Researcher: How does the starting antibody Fv sit on its target, the methylated-DNA--[protein]-cysteine S-methyltransferase from Armatimonadota?

Target: MDELWELVKKIPRGRVAAYGALGAALSRPVSGYLVGRMMANCPPDVPWWRVVDRHGKMVVAKRDPVAAETQRRRLENEKTEMADEDTVSPSAFIDPDLL

Starting design: VH: QVQLVQSGAEVKKPGSSVKVSCKASGYSISNYLSHWVRQAPGQGLEWIGYIIPVVDYIEYNQKFKDKATITADESTNTAYMELSSLRSEDTAVYYCAREDEYNYYWGQGTLVTVSS VL: DIQMTQSPSTLSASVGDRVTITCSASSSLSYVHWYQQKPGKAPKLLIYTTNKLQSGVPARFSGSGSGTEFTLTISSLQPDDFATYYCHQTVGNRYTFGQGTKVEVK

The predicted pose of the binder on its target:
Amino acid sequence: MDELWELVKKIPRGRVAAYGALGAALSRPVSGYLVGRMMANCPPDVPWWRVVDRHGKMVVAKRDPVAAETQRRRLENEKTEMADEDTVSPSAFIDPDLL
Amino acid sequence: QVQLVQSGAEVKKPGSSVKVSCKASGYSISNYLSHWVRQAPGQGLEWIGYIIPVVDYIEYNQKFKDKATITADESTNTAYMELSSLRSEDTAVYYCAREDEYNYYWGQGTLVTVSS
Amino acid sequence: DIQMTQSPSTLSASVGDRVTITCSASSSLSYVHWYQQKPGKAPKLLIYTTNKLQSGVPARFSGSGSGTEFTLTISSLQPDDFATYYCHQTVGNRYTFGQGTKVEVK
Repeated sequence: MDELWELVKKIPRGRVAAYGALGAALSRPVSGYLVGRMMANCPPDVPWWRVVDRHGKMVVAKRDPVAAETQRRRLENEKTEMADEDTVSPSAFIDPDLL
Repeated sequence: QVQLVQSGAEVKKPGSSVKVSCKASGYSISNYLSHWVRQAPGQGLEWIGYIIPVVDYIEYNQKFKDKATITADESTNTAYMELSSLRSEDTAVYYCAREDEYNYYWGQGTLVTVSS
Repeated sequence: DIQMTQSPSTLSASVGDRVTITCSASSSLSYVHWYQQKPGKAPKLLIYTTNKLQSGVPARFSGSGSGTEFTLTISSLQPDDFATYYCHQTVGNRYTFGQGTKVEVK
């Protein structure tokens, strides 16, 4: 799990990465679903709010609506480019393999 | 075909331990949650815990954290659960299961009977 | 750990009856799942994420609810529906089943 945390910490402020892209960038590749399950155990110093689905959606809302609202606020505070109120712009995505 | 084959039924005395195996085929256990669930005779389902082998992460139901030890051997594609200090109330069918989003692929179950 | 309590624990019903089973959670949940189990068999998924019907499950099964209260409904009970039903939460890191509701012939 530490490899995932270090990778997420490298996502710059104002940028995001997809669950599936993070999973593929690990030394032992995993699915985006498994990344989502692992993120549920995320340490407090890891910028978990910078992880969204491949469509820019904050899918944590299905598990925790309070966390989804927190995620939206933190992305807005970081001036992350948004396609609409609930969708992160494709322009904000980074490729975790380049981190 | 995804398939989970568990070890055979066990009859144990109180105070002993048992280790149940769950051999997976049709996929690698490395990249999936492998769960353990028990059901005492005439009783409901109780979730015991899961392992994520690729990251060596294990989560337990707090009720079972001092009773059960979940492990996996990626080289044999097999998950294990060991129960310690067995008591008669530990008599149950024990299932392994692979999580597939909101569903499970279940093993056939292993009956563990604890009696003197 | 999130507690899940089903009501009733046992329900006697006849073919054709409308059956409603409830599940109360100790904390607010975004969703629950419903499983059916027959003796000697592994549980079978019926409803996922509160109200979505699993493939191959008859349309007489439905689910609803939010917050701490969720329901499974069988609109017209069939002979194949005499079984035990469980609600199940996977929202937290530690999963929970309800204690089960046995639906038996009246």

Modeller: The structures and binding changes here are all computed predictions, not observations. Numbering is sequential along each chain, and binder residues are marked heavy or light.

The heavy chain covers a target helix and nearby loops. Heavy L33 rests against target R37, heavy I52 against L34, heavy V54 against R28 and V30, and heavy V55 against M1 and M38. Heavy Y57 meets target M1 and N41, heavy E99 and E101 hydrogen-bond to target Y33, and heavy E74, in the framework, forms a salt bridge with target R28.

Light CDR3 reaches the same helix: light Y95 and the light G92 backbone hydrogen-bond to target R37, and light N93 to A40 and N41. Light S30, Y31, T90 and V91 face the target loop side of the site around K62 and R63.

Researcher: Each step mutates the best design so far, the template. What does heavy Y50V with light Y31R do?

Modeller: The model rates it less likely to bind, so the template stays. Light R31 keeps the tyrosine's contact with target K62 and adds a bond to its backbone, but brings positive charge near R63, which may repel it. Heavy V50 loses a faint contact with target N41. Light N93 also trades its bonds to target A40 and N41 for bonds to R37. Either mutation could be responsible.

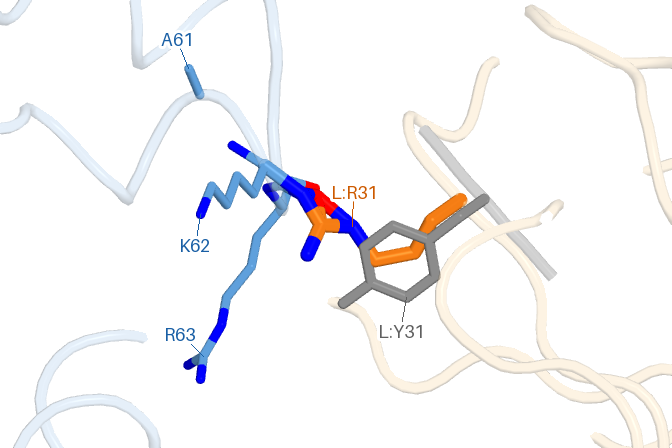
Light Y31R beside target A61, K62 and R63, with the old side chain gray, the new one orange and target residues blue. Dashes in these pictures mark polar contacts in a single prediction; some don't hold up in repeat predictions, and the text doesn't count them.

Researcher: What about heavy V54D with light T90H?

Modeller: Binding becomes far less likely, by the model, and both are dropped. No reliable pose emerges, so only the old contacts are known: heavy V54 against target R28 and V30, and the light T90 backbone bonded to R63. Aspartate may suit that partly nonpolar patch poorly, or histidine may crowd light CDR3.

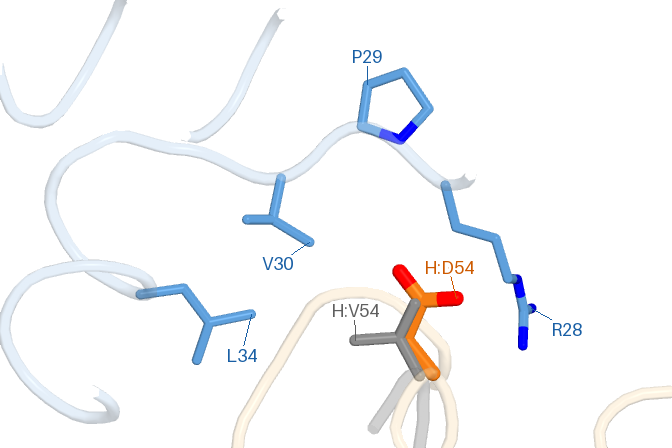
Heavy V54D laid onto the template's pose, with target R28, P29, V30 and L34.

Researcher: And heavy Y57F with light Y31E/T90S?

Modeller: This design is predicted more likely to bind and becomes the template. Heavy F57 gives up the hydroxyl's bond to target N41, but its ring stays against M1 and N41. Light E31 only grazes target K62, though its charge may suit that basic patch. Where light T90 bonded to target R63, light S90 bonds to R37 through both backbone and side chain. A better hold on R37 is plausible, but no mutation is isolated.

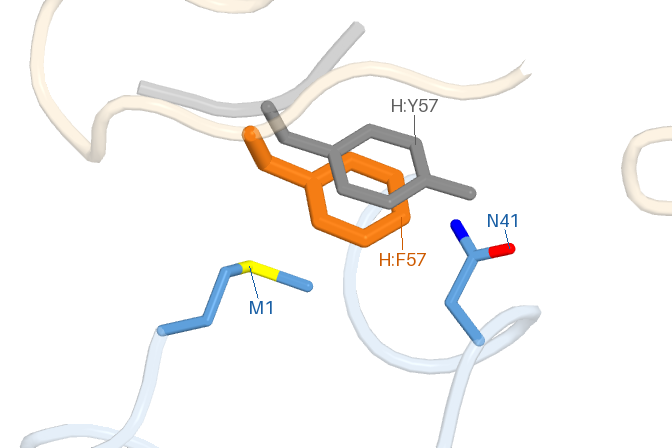
Heavy Y57F with target M1 and N41.

Researcher: How does heavy F57L with light V91W/N93Y fare?

Modeller: It is less likely to bind in the model and is set aside. Light W91 extends the valine's contact with target R63 to D64 and bonds to the R63 backbone. Light Y93 bonds to the backbone of target G36 and R37. However, the light N93 bond to target N41 disappears, and heavy L57 keeps M1 while losing N41. Releasing N41 may outweigh the additions.

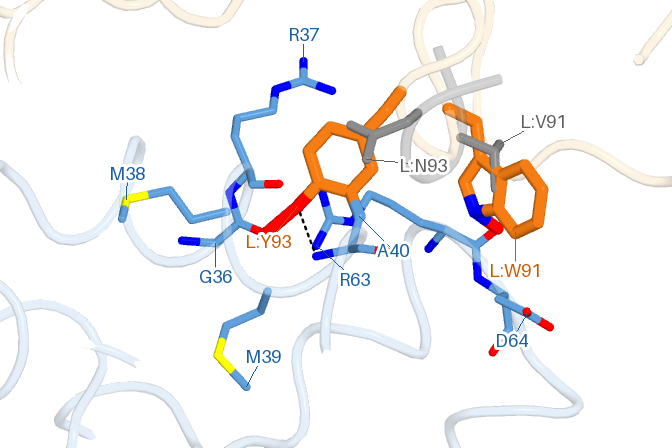
Light V91W/N93Y with target G36 through A40, R63 and D64.

Researcher: What comes of heavy F57A with light S30Q/E31W?

Modeller: The predicted chance of binding falls, leaving the template unchanged. Heavy A57 still touches target M1 but no longer reaches N41, which bonds to heavy E59 instead. Light Q30 and W31 both lie against target K62, yet the serine's bond to its backbone and the glutamate's charge are gone. As with leucine, removing the ring at heavy 57 may contribute.

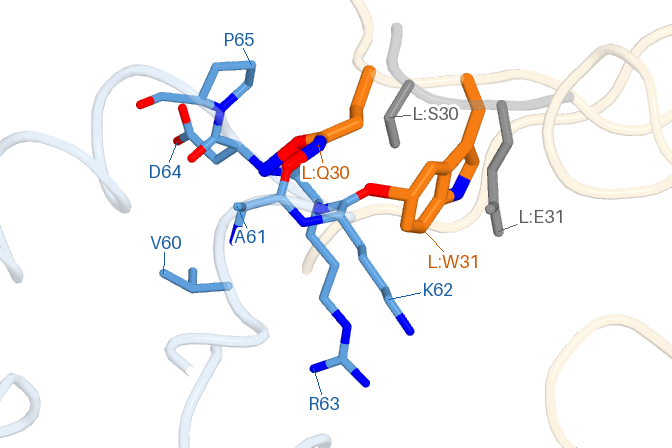
Light S30Q/E31W with target V60 through P65.

Researcher: What about heavy S28T/I58T with light V91G?

Modeller: By the model it is more likely to bind, and all three mutations carry forward. Neither heavy position touches the target steadily, before or after. Light G91 replaces the valine's packing against target R63 with a backbone hydrogen bond, and light S30 gains a bond to the target A61 backbone. The light loops may settle differently, though indirect heavy-chain effects remain possible.

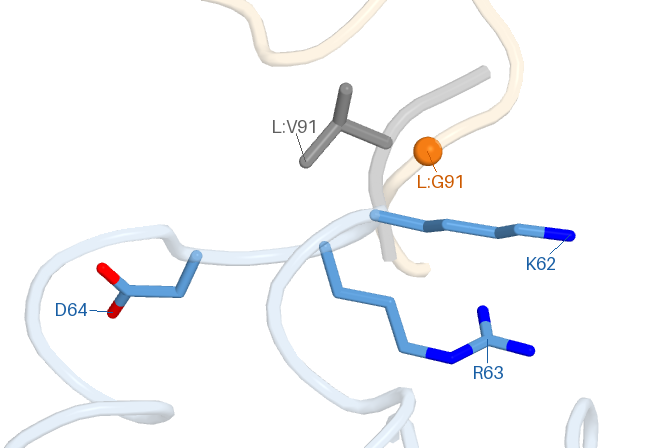
Light V91G with target K62, R63 and D64.

Researcher: How does heavy I52L/E99G compare?

Modeller: It is far less likely to bind, according to the model, which cannot place it with confidence. In the template, which stays, heavy I52 contacts target L34, and heavy E99 lies against target Y33 and hydrogen-bonds to it. Glycine removes that side chain entirely, while leucine branches differently from isoleucine and may fit the helix less well.

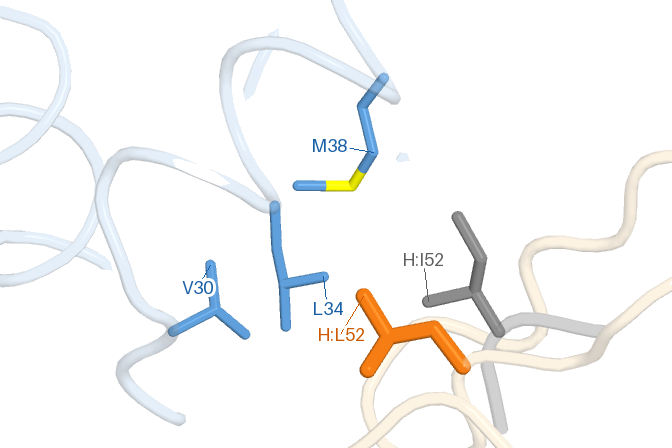
Heavy I52L with target V30, L34 and M38.

Researcher: And light E31D/Y95R?

Modeller: The model makes binding less likely, so neither is kept. Light Y95 offers target R37 a ring to lie against and a hydrogen bond. Light R95 offers a nearby positive charge instead, probably an unfavorable exchange. The shorter light D31 also loses the marginal contact with target K62.

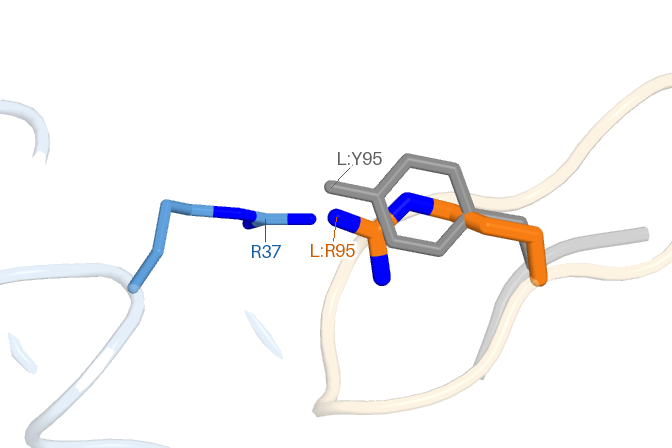
Light Y95R with target R37.

Researcher: What happens with heavy L33E/V54F and light G91F?

Modeller: This step comes out far less likely to bind in the prediction and is discarded. The original residues all engage target arginines: heavy L33 at R37, heavy V54 at R28 and light G91 at R63. Added bulk or lost nonpolar packing could disturb the fit, but without a dependable pose that is conjecture.

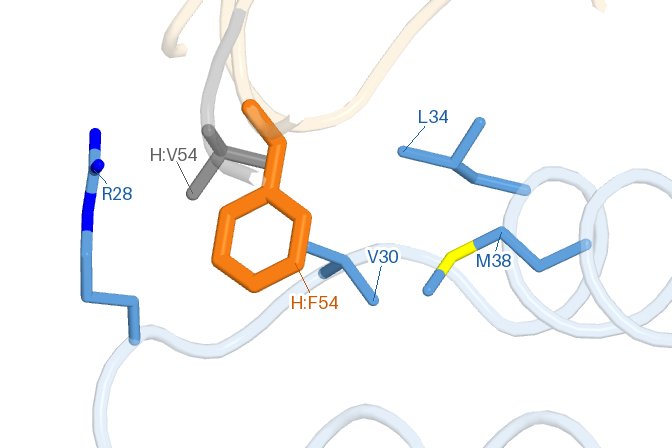
Heavy V54F with target R28, V30, L34 and M38.

Researcher: What does heavy N31D/F57Y/E101D do?

Modeller: It lowers the modelled likelihood of binding, and the template holds. Heavy Y57 restores the hydrogen bond to target N41, while heavy D31, like the asparagine, only skims the target. Heavy D101 loses the glutamate's packing and backbone bond with target Y33, and light S90 loses its backbone bond to R37. Those losses may matter more than the restored hydroxyl.

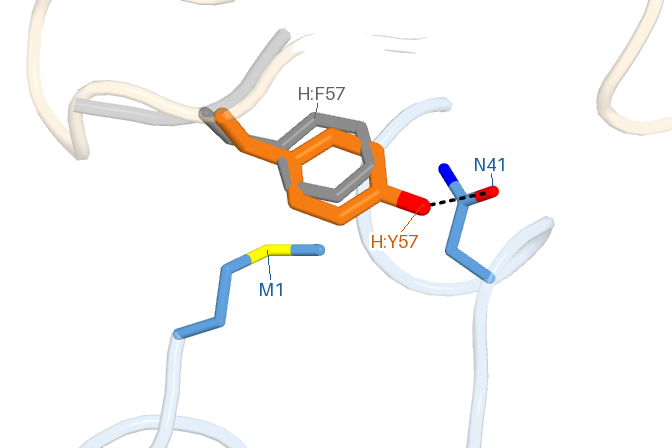
Heavy F57Y with target M1 and N41.

Researcher: And heavy E99Y with light G91D?

Modeller: Binding is predicted to be far less likely, so neither carries forward. The pose is too uncertain to show what becomes of the heavy E99 bond to target Y33 or the light G91 bond to R63. Both glycine and tyrosine at heavy 99 accompany large setbacks, suggesting that the glutamate matters, although each comes with another mutation.

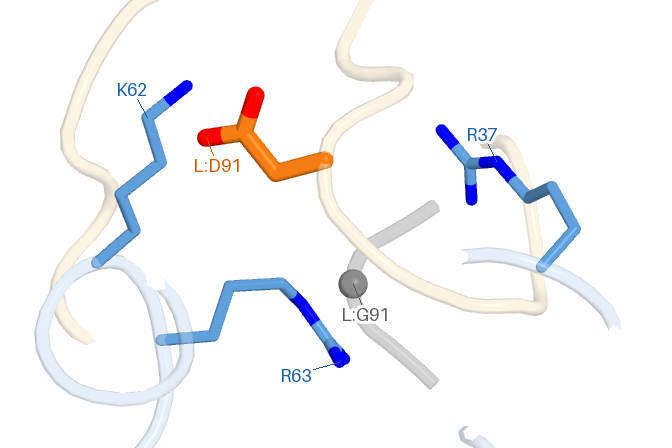
Light G91D with target R37, K62 and R63.

Researcher: What about heavy I52F/V54L with light G91S?

Modeller: The model finds it far less likely to bind and gives no trustworthy placement, so the template remains. Heavy I52 and V54 are beta-branched residues fitted against target L34, R28 and V30. Their replacements are still hydrophobic but larger, so shape may count here. The serine replacing light G91 near target R63 could also contribute.

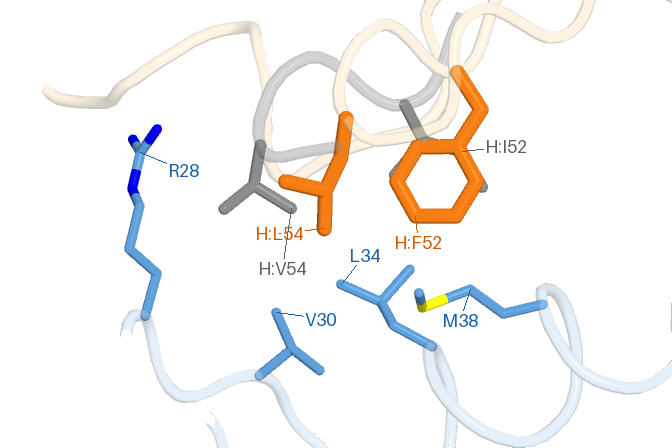
Heavy I52F/V54L with target R28, V30, L34 and M38.

Researcher: How does heavy Y50I with light Y95D fare?

Modeller: Its computed chance of binding is far lower, and it is dropped. Light D95 forms a salt bridge with target R37, but the tyrosine's packing goes, as does the light G92 backbone bond to R37. Heavy I50 loses a slight touch on target N41, and heavy V54 leaves V30. Opposite charge may be a poor substitute for the ring, though heavy Y50I could share the blame.

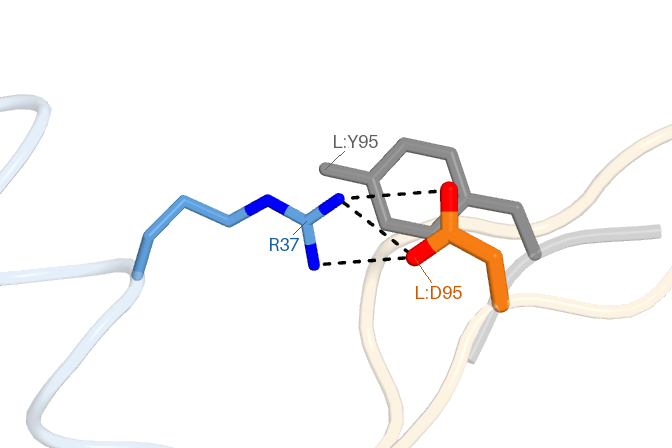
Light Y95D with target R37.

Researcher: And light K52N/G91L?

Modeller: It is about as likely to bind as the template, by the model, and is not adopted. Light 52, in CDR2, makes no lasting contact either way. Light L91 exchanges the glycine's backbone bond to target R63 for packing against it, so glycine does not appear essential.

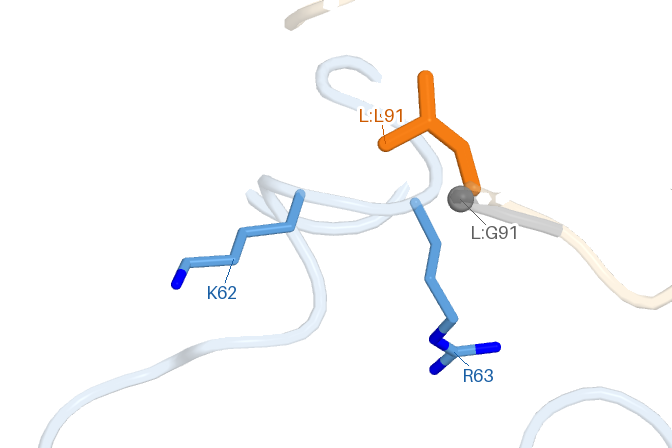
Light G91L with target K62 and R63.

Researcher: What comes of heavy N31T/E59Y?

Modeller: The model judges it more likely to bind, making it the template. Heavy N31, in CDR1, only brushes target P29, V30 and L34, whereas heavy T31 settles against V30, plausibly through its methyl group. Heavy 59 has only a glancing contact with target N41 before and after. Heavy V54 loses its V30 contact and its backbone bond to target R28, so the contacts only partly explain the gain.

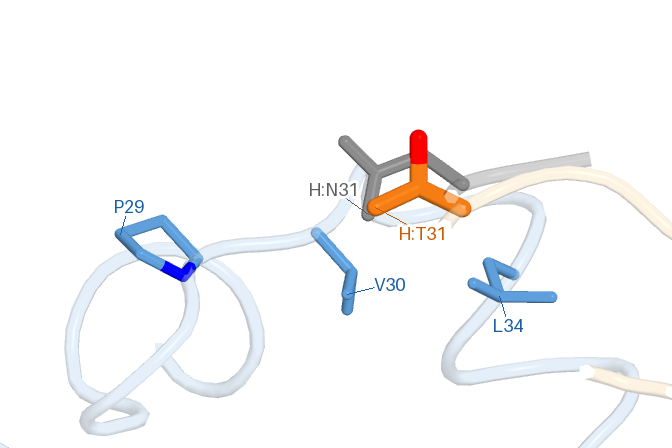
Heavy N31T with target P29, V30 and L34.

Researcher: Which design is best overall?

Modeller: That template, which is predicted far more likely to bind than the start and has a confidently modelled interface. It carries heavy S28T/N31T/Y57F/I58T/E59Y and light Y31E/T90S/V91G.

Final design: VH: QVQLVQSGAEVKKPGSSVKVSCKASGYTISTYLSHWVRQAPGQGLEWIGYIIPVVDFTYYNQKFKDKATITADESTNTAYMELSSLRSEDTAVYYCAREDEYNYYWGQGTLVTVSS VL: DIQMTQSPSTLSASVGDRVTITCSASSSLSEVHWYQQKPGKAPKLLIYTTNKLQSGVPARFSGSGSGTEFTLTISSLQPDDFATYYCHQSGGNRYTFGQGTKVEVK

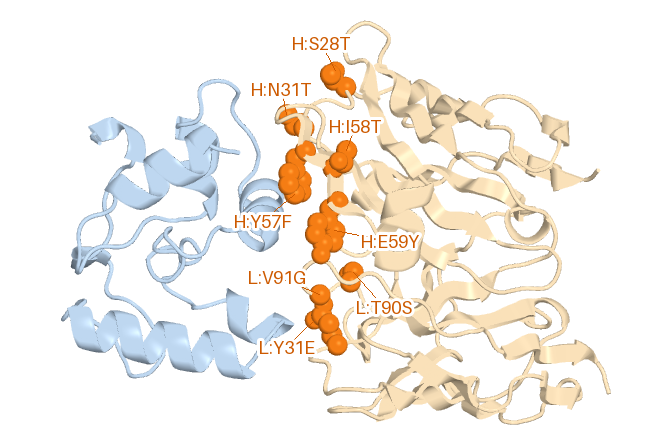
The whole final complex, with the target pale blue, the binder pale orange and side chains that differ from the start as orange spheres.

Researcher: What does this target want from a binder?

Modeller: Since the mutations come in groups, preferences at single positions are inferences. The predictions favor surrounding target R37 with an aromatic hydrogen-bonding partner at light Y95, backbone bonds from small light S90 and G92, nonpolar heavy L33 and a salt bridge from heavy E99. Glutamates at heavy 99 and 101 hold target Y33.

They also favor compact side chains along target R28, V30, L34 and M38, supplied by heavy T31, I52, V54 and V55. Target N41 takes a ring at heavy 57 and hydrogen bonds from heavy Y50 and light N93. Near target K62, the favored pair is serine at light 30, bonding to the target backbone, and glutamate at light 31.

The predictions argue against reshaping heavy 52 or 54, replacing heavy E99, shortening heavy E101, removing the rings at heavy 50, heavy 57 or light 95, and placing positive charge beside target R37 or R63.